# Fitting a minibinder to a MarR family regulator

The target was a bacterial transcriptional regulator of the MarR family. Its binding site was mostly helical, with short loops contributing, and mixed greasy side chains with polar and positively charged ones.

Target sequence: MPAACNKHGIVEQDPMLFQLMNEVGIVAQLSQNRASRLLAPDLNMSQFIVLNHFVRVGDDKSLSHLARVMEVTKGAMTNTMSRLESKGYIEIRPDPDDGRGKLARLTPDGRTARNRAVECLSQSLAPLASTLTDTEMNAALLALSKARIWFDQNR

The starting minibinder, 86 residues long: SMEYVLRLIAESIDELSALAMRYGIESPEFKNGAEYWKKKFEELKKTADPKTKIAIEDQLDTINEMGDPGTPLGPFFYFNRFFYYR

Folding the sequences together gives this model.
């Protein structure tokens, strides 16, 4: 039987896990597009992603470590870090324990820029938040956390 | 002006995202759109003040990243295209 979408674009005949992953991908792209428009001109999306990572996991990480945990090439990480350094949002210094390595940390201006971006995004998404119940939000967070853990463990 | 560049940044995000979702980032439709917008931003950069030039450079990076899964932005446009509706 050919697959057909419902009015929300979900193909209900597909396996439920595939439907879930498909929805996650669509939501991720749509929310990222909205964020990219709202972040300009101060940040682009890649710069915000990096700043947010520092806030979540802390300072003084090597560029190689950051590229690995974020699954980006070293060249892409270096370019994004160079842009952020030029804006004064991060500091890059030689690794005292590795003569070829570099460490990065978030500056106070970078933390402020990240926090204002989050505030702007949260205000933009307030109508969405009002359409979701706490129960729906908690169930989604639990399911997506389990999926994230599985994917991290099964790279 | 920055206001004008911001409007173009928003338009380029919307247009290129729609092309990527509909045709894929490997398609001539996406590649032609990306080339059009890159040329437009490069021309605007020539006469932009320093702050506007930075915003333009950030958007040029974004356009290149949309087509490259090895960047922070690229996976959102590369992998998911093959599995979504339409």
């Amino acid at each position: 039987m050919p697959a057909a979408c419902n009015k929300h674009g979900i193909v209900e005949q597909d396996p439920m896990l595939f439907q879930l992953m498909n929805e996650v991908g669509i939501v991720a792209q749509l929310s990222q597009n909205r964020a990219s428009r709202l972040l300009a001109p101060d940040l682009n999306m890649s710069q915000f992603i990096v700043l947010n990572h520092f806030v979540r996991v802390g300072d003084d990480k090597s560029l190689s470590h950051l590229a690995r945990v974020m699954e980006v090439t070293k060249g892409a990480m270096t370019n994004t870090m160079s842009r952020l350094e030029s804006k004064g949002y991060i500091e890059i210094r030689p690794d005292p324990d590795d003569g070829r390595g570099k460490l990065a940390r978030l500056t106070p201006d970078g933390r402020t820029a990240r926090n204002r971006a989050v505030e702007c995004l949260s205000q933009s998404l307030a109508p969405l938040a009002s359409t979701l119940t706490d129960t729906e939000m908690n169930a989604a967070l639990l399911a997506l956390s389990k999926a994230r853990i599985w994917f991290d463990q099964n790279r | 002006s920055m206001e004008y560049v911001l409007r173009l940044i928003a338009e380029s995000i919307d247009e290129l995202s729609a092309l990527a979702m509909r045709y894929g980032i490997e398609s001539p439709e996406f590649k032609n759109g990306a080339e059009y917008w890159k040329k437009k931003f490069e021309e605007l950069k020539k006469t932009a003040d320093p702050k506007t030039k930075i915003a333009i450079e950030d958007q040029l990076d974004t356009i290149n990243e949309m087509g490259d899964p090895g960047t922070p932005l690229g996976p959102f446009f590369y992998f998911n295209r093959f599995f979504y509706y339409r």

Every structure and binding outcome here came from computation, with nothing measured in an experiment. Each mutant was made from the best design so far, called the baseline, and compared with it. An edit was carried forward only if it improved on that baseline.

## The polar face of helix 3

E65K reversed the charge of the binder's Glu65, which hydrogen bonded to the target's Ser46. With this edit, the binder was predicted to grip far more loosely than the baseline. The lysine lay against Ser46 and bonded to target Asn79 and Thr80, while binder Asp61 lost its links to target Asn79 and Arg83. New polar contacts formed elsewhere, but apparently could not make up for the disturbed network.

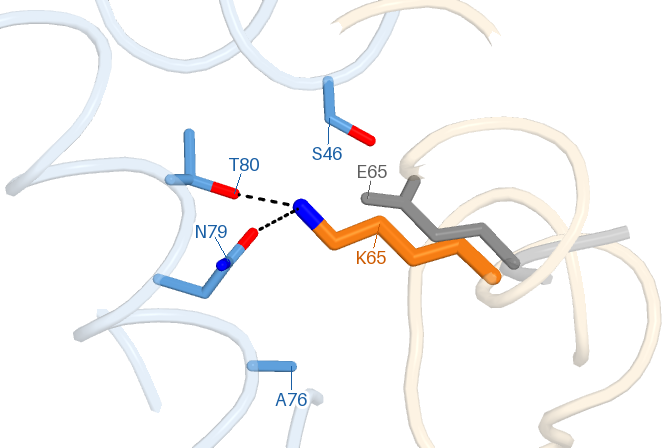
E65K, with the old side chain in gray, the new one in orange, and target Ser46, Ala76, Asn79 and Thr80 in blue. Each close-up shows one of several predicted models, with close polar atoms joined by dashes; the text follows the consensus of the predictions, so the two can differ.

## Along helices 4 and 1

F77L removed an aromatic ring in the binder's helix 4 that rested on target Gln29. The modelled complex was about as stable afterward. Leucine found no lasting partner, suggesting that the ring's contact had contributed little.

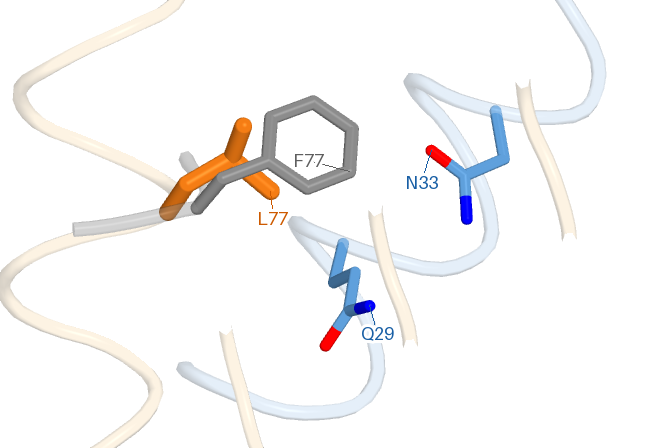
F77L beside target Gln29 and Asn33.

F77W put a larger ring in place of the same phenylalanine, beside target Gln29. Predicted affinity was maintained. Tryptophan kept that contact and also reached target Asn33, but covering more of these polar side chains seemed to earn nothing.

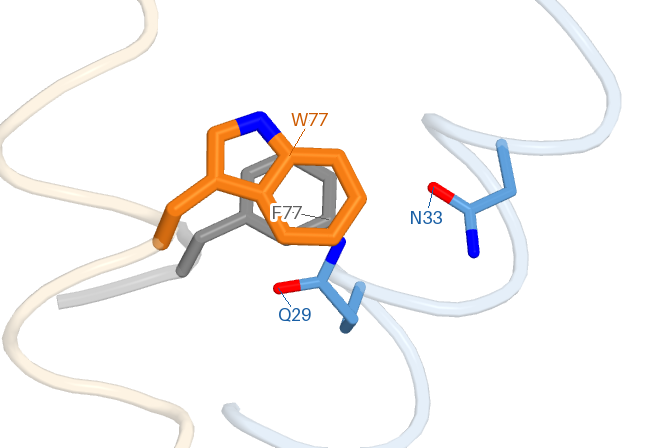
F77W with target Gln29 and Asn33.

In helix 1, L6M replaced a leucine that sat against target Ala40 and Pro41. The mutant was expected to bind on par with the baseline. Methionine touched only Pro41, so a flexible, greasy side chain appeared to be an adequate substitute.

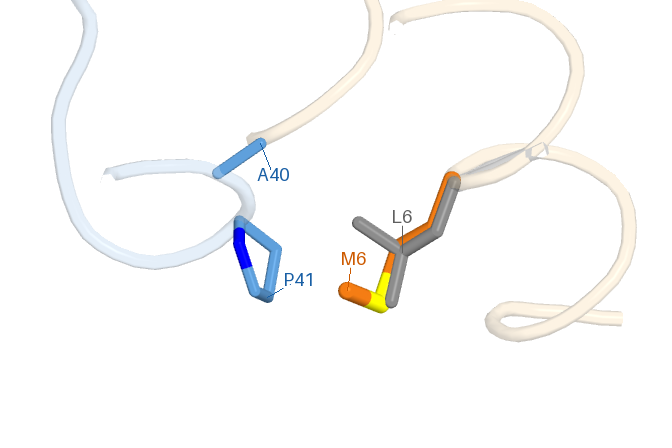
L6M next to target Ala40 and Pro41.

D14Y exchanged the binder's Asp14, which formed a salt bridge with target Arg37, for tyrosine. Once the edit was made, the computed grip was about as tight as before. Tyrosine made no consistent target contact, though other binder residues gained some. The bridge may have been worth little, as is common when water competes for the charges.

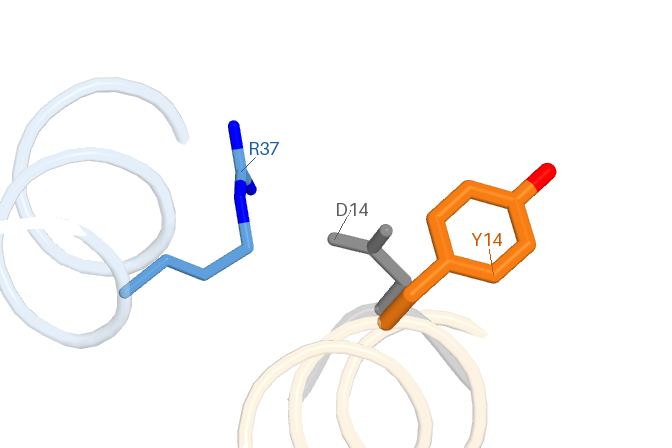
D14Y and the target's Arg37.

## Around the loop leading into helix 4

G70M added a side chain to the binder's Gly70, whose backbone hydrogen bonded to that of target Thr73. The complex was predicted to be equally stable. Methionine preserved the bond and also leaned on Thr73. A bond between backbones needs no particular side chain, which probably explained the tolerance.

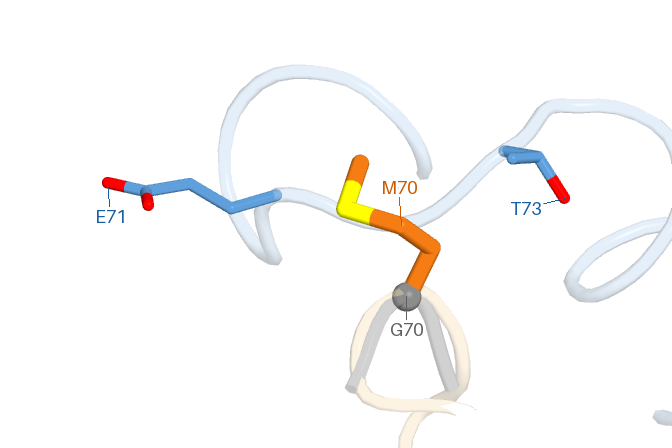
G70M near target Glu71 and Thr73.

P72F put phenylalanine in place of the binder's Pro72, which touched target Ser46 and Val72. Predicted affinity increased, and this mutant became the baseline. The ring kept both contacts and reached target Ile49, Val50, Met70, Met77 and Thr80, although binder Tyr85 let go of target Ile26. Phenylalanine probably filled a largely hydrophobic pocket that proline was too compact to occupy, shielding greasy surface from water.

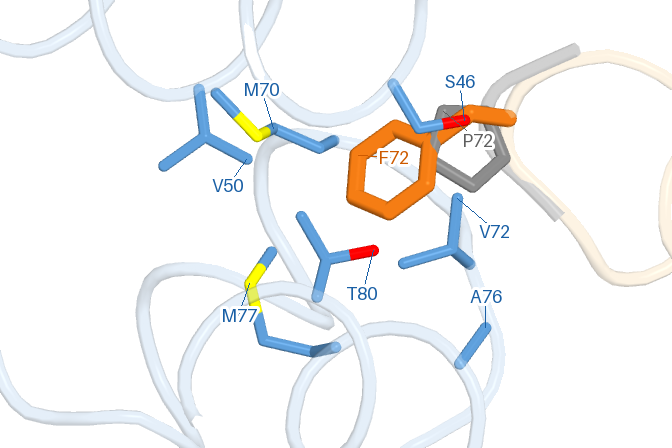
P72F among target Ser46, Val50, Met70, Val72, Met77 and Thr80.

P75Q changed a proline early in helix 4 that had no regular contact with the target. Binding was expected to match the new baseline. Glutamine bonded to the backbone of target Glu71, while binder Phe72 lost touch with target Ser46, Val50 and Met77. Gains and losses may have cancelled.

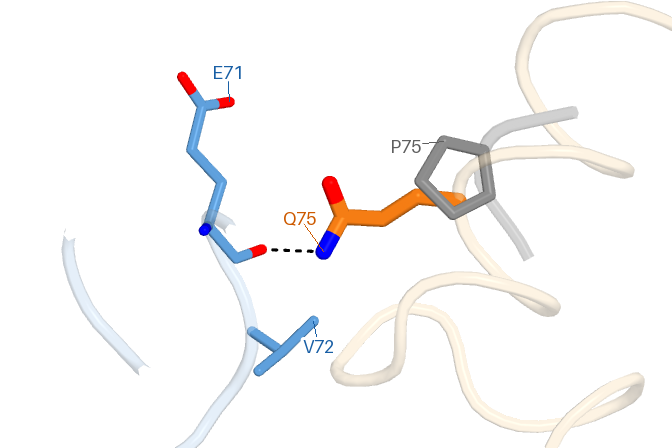
P75Q alongside target Glu71 and Val72.

## Facing the target's Gln32 to Met45 stretch

D14T placed a small, neutral threonine where binder Asp14 paired with target Arg37. The edited binder was predicted to hold on about as tightly as the baseline. Threonine only grazed the arginine, further evidence that this salt bridge was dispensable.

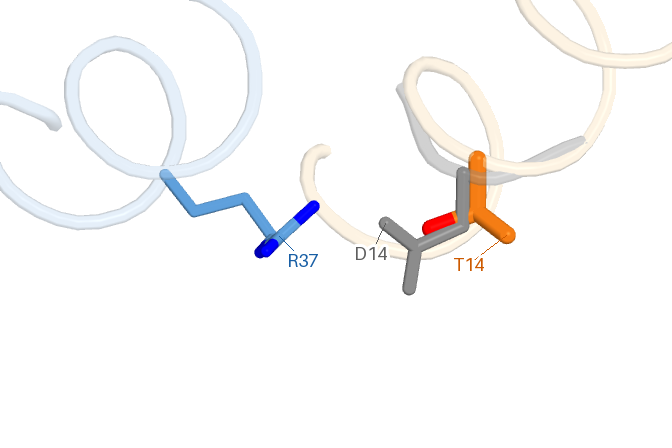
D14T beside target Arg37.

L73T made the binder's Leu73, which lay against target Met45, smaller and more polar. Following the edit, computed stability was essentially unchanged. Threonine still met Met45 and also touched target Gln32, so leucine's full bulk seemed unnecessary.

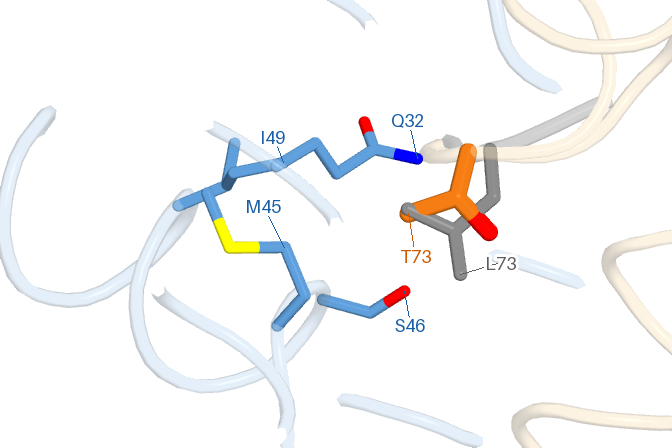
L73T with target Gln32, Met45, Ser46 and Ile49.

A55I enlarged Ala55 in the binder's helix 3, where it sat against target Pro41. Predicted affinity decreased. Isoleucine touched the same proline, so the contacts alone did not explain the drop. A branched side chain may have fitted poorly in a space suited to a methyl group.

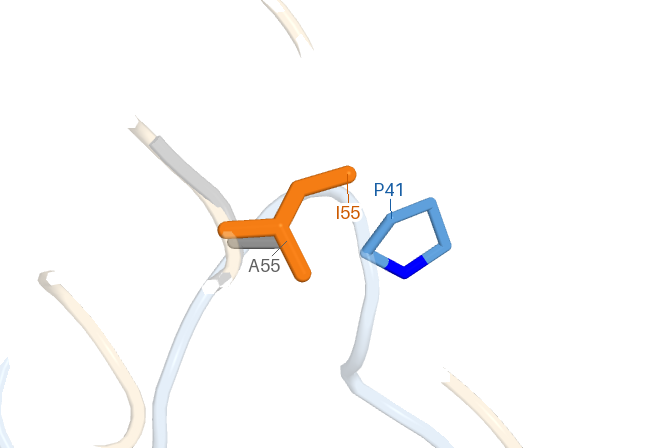
A55I next to target Pro41.

A55F swapped the same alanine, on target Pro41, for an aromatic residue. This was expected to be a poorer binder than the baseline. The ring touched Pro41, but helix 1 shed contacts: binder Met2, Leu6 and Ile13 parted from target Pro41, Ala40 and Asn33, respectively. The added bulk plausibly nudged that helix out of position.

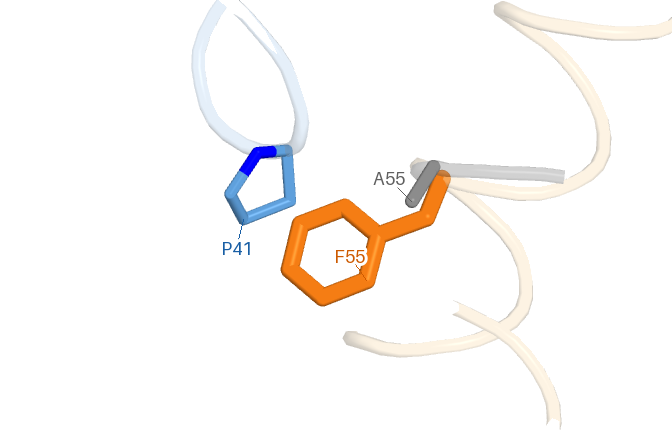
A55F and the target's Pro41.

## Polar contacts across the helices

Y84D replaced Tyr84 at the end of the binder's helix 4. In the baseline, it hydrogen bonded to the backbone of target Gly25 and Ile26 and rested on Ile26. With aspartate there, the modelled grip stayed about the same. The new residue merely brushed target Asn22 and Ile26, suggesting that the tyrosine had carried little load.

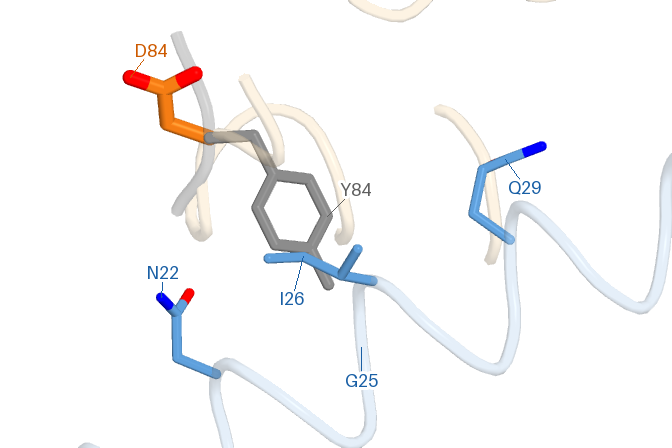
Y84D near target Asn22, Gly25, Ile26 and Gln29.

D14E lengthened binder Asp14, the salt bridge partner of target Arg37, while keeping its charge. The resulting complex was predicted to be just as stable. Glutamate formed no persistent target contact, and binder Phe83 shifted from target Phe18 to Gly25. As with tyrosine and threonine, giving up the bridge had no evident cost.

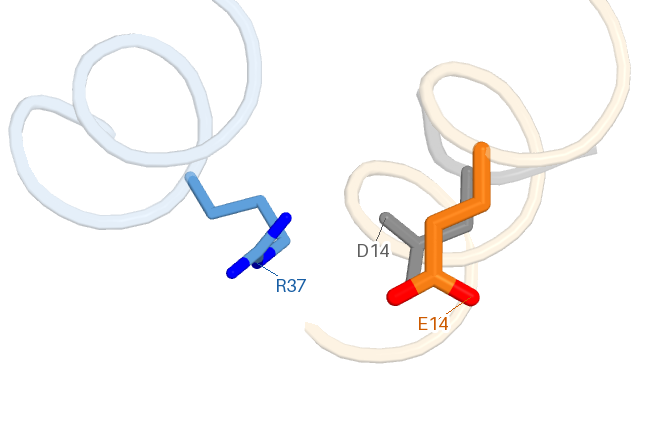
D14E with target Arg37.

D61E made the same substitution in helix 3, where binder Asp61 hydrogen bonded to target Asn79 and formed a salt bridge with Arg83. Computed affinity fell. Glutamate only skimmed target Asn44 and Asn79, while Arg83 picked up binder Asp58 and the backbone of binder Ile54. Charge alone was apparently insufficient here: an extra methylene probably carried the carboxylate out of line with its partners.

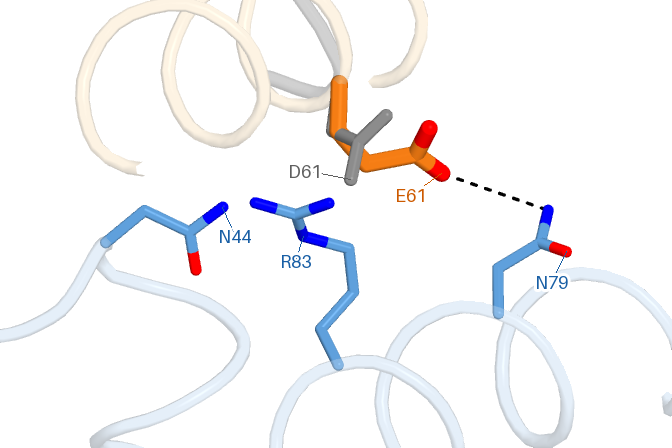
D61E among target Asn44, Asn79 and Arg83.

## Helix 4 and its preceding loop

N80A trimmed the binder's Asn80, in helix 4, which hydrogen bonded to target Gln29 in the baseline. The mutant was predicted to be a better binder and became the baseline, retaining P72F. Alanine hardly reached Gln29. Binder Leu73 gained contact with target Gln32, while binder Met21 and Phe83 lost target Gln29 and Phe18, respectively.

These changes offered no clear explanation. Alanine favors helices more than asparagine does, so it may have steadied helix 4 or let it settle differently.

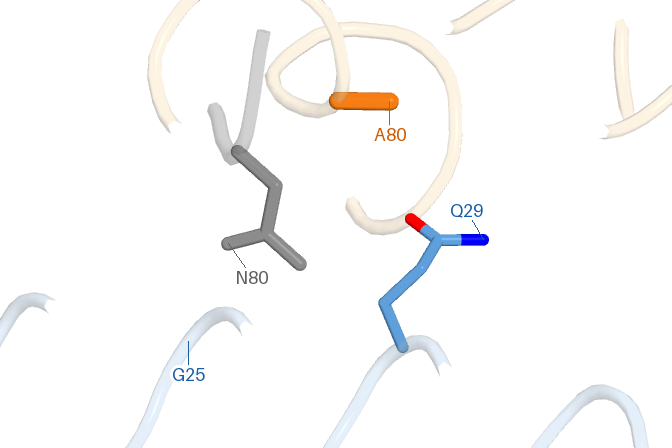
N80A beside target Gly25 and Gln29.

F72Y added a hydroxyl to the binder's Phe72, which nestled among target Ser46, Ile49, Val50, Met70, Val72, Met77 and Thr80. After this edit, the binder was predicted to grip more loosely than the baseline. Tyrosine retained only the Ile49 contact. Burying a hydroxyl without a hydrogen bond partner is costly, and that cost or the added length probably kept the ring from seating.

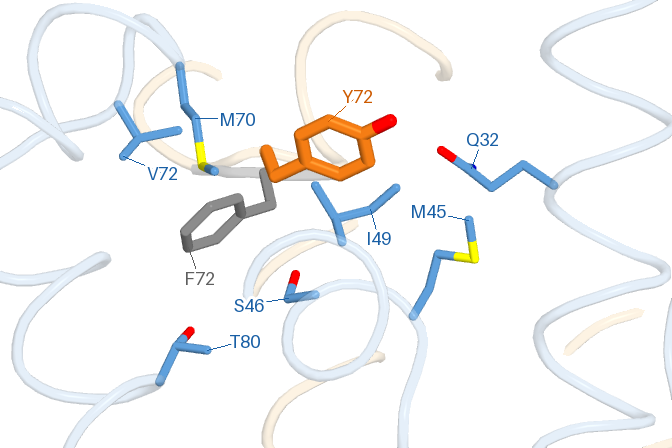
F72Y with target Ser46, Ile49, Met70, Val72 and Thr80.

## What this target wants from a binder

The best design combined P72F and N80A. It was predicted to bind far better than the starting design, and its interface was modelled with confidence.

Final sequence: SMEYVLRLIAESIDELSALAMRYGIESPEFKNGAEYWKKKFEELKKTADPKTKIAIEDQLDTINEMGDPGTFLGPFFYFARFFYYR

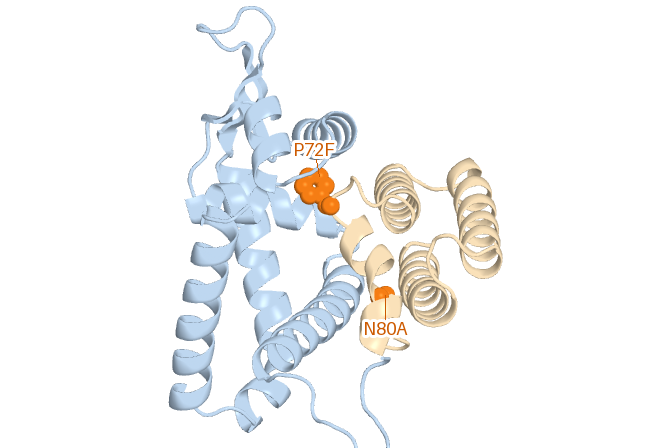
The final complex, with the target in pale blue, the binder in pale orange, and the P72F and N80A side chains as orange spheres.

The predictions favored phenylalanine at binder position 72, in the hydrophobic pocket around target Ile49, Val50, Met70 and Met77. They also favored keeping helix 3's acidic residues, with the short Asp61 facing target Asn79 and Arg83 and Glu65 facing target Ser46. Alanine was preferred at binder positions 55 and 80. The binder's Glu57 and Asp58 supplied further salt bridges, and its Ile9, Ile13 and Phe76 added packing, though no mutant tested their importance.

Binder positions 6, 14, 70, 73, 75, 77 and 84 accepted the substitutions tried without clear gain or loss, even when contacts appeared or vanished. What the predictions disfavored was a positive charge at 65, a longer acid at 61, bulk at 55, and a hydroxyl on the ring at 72.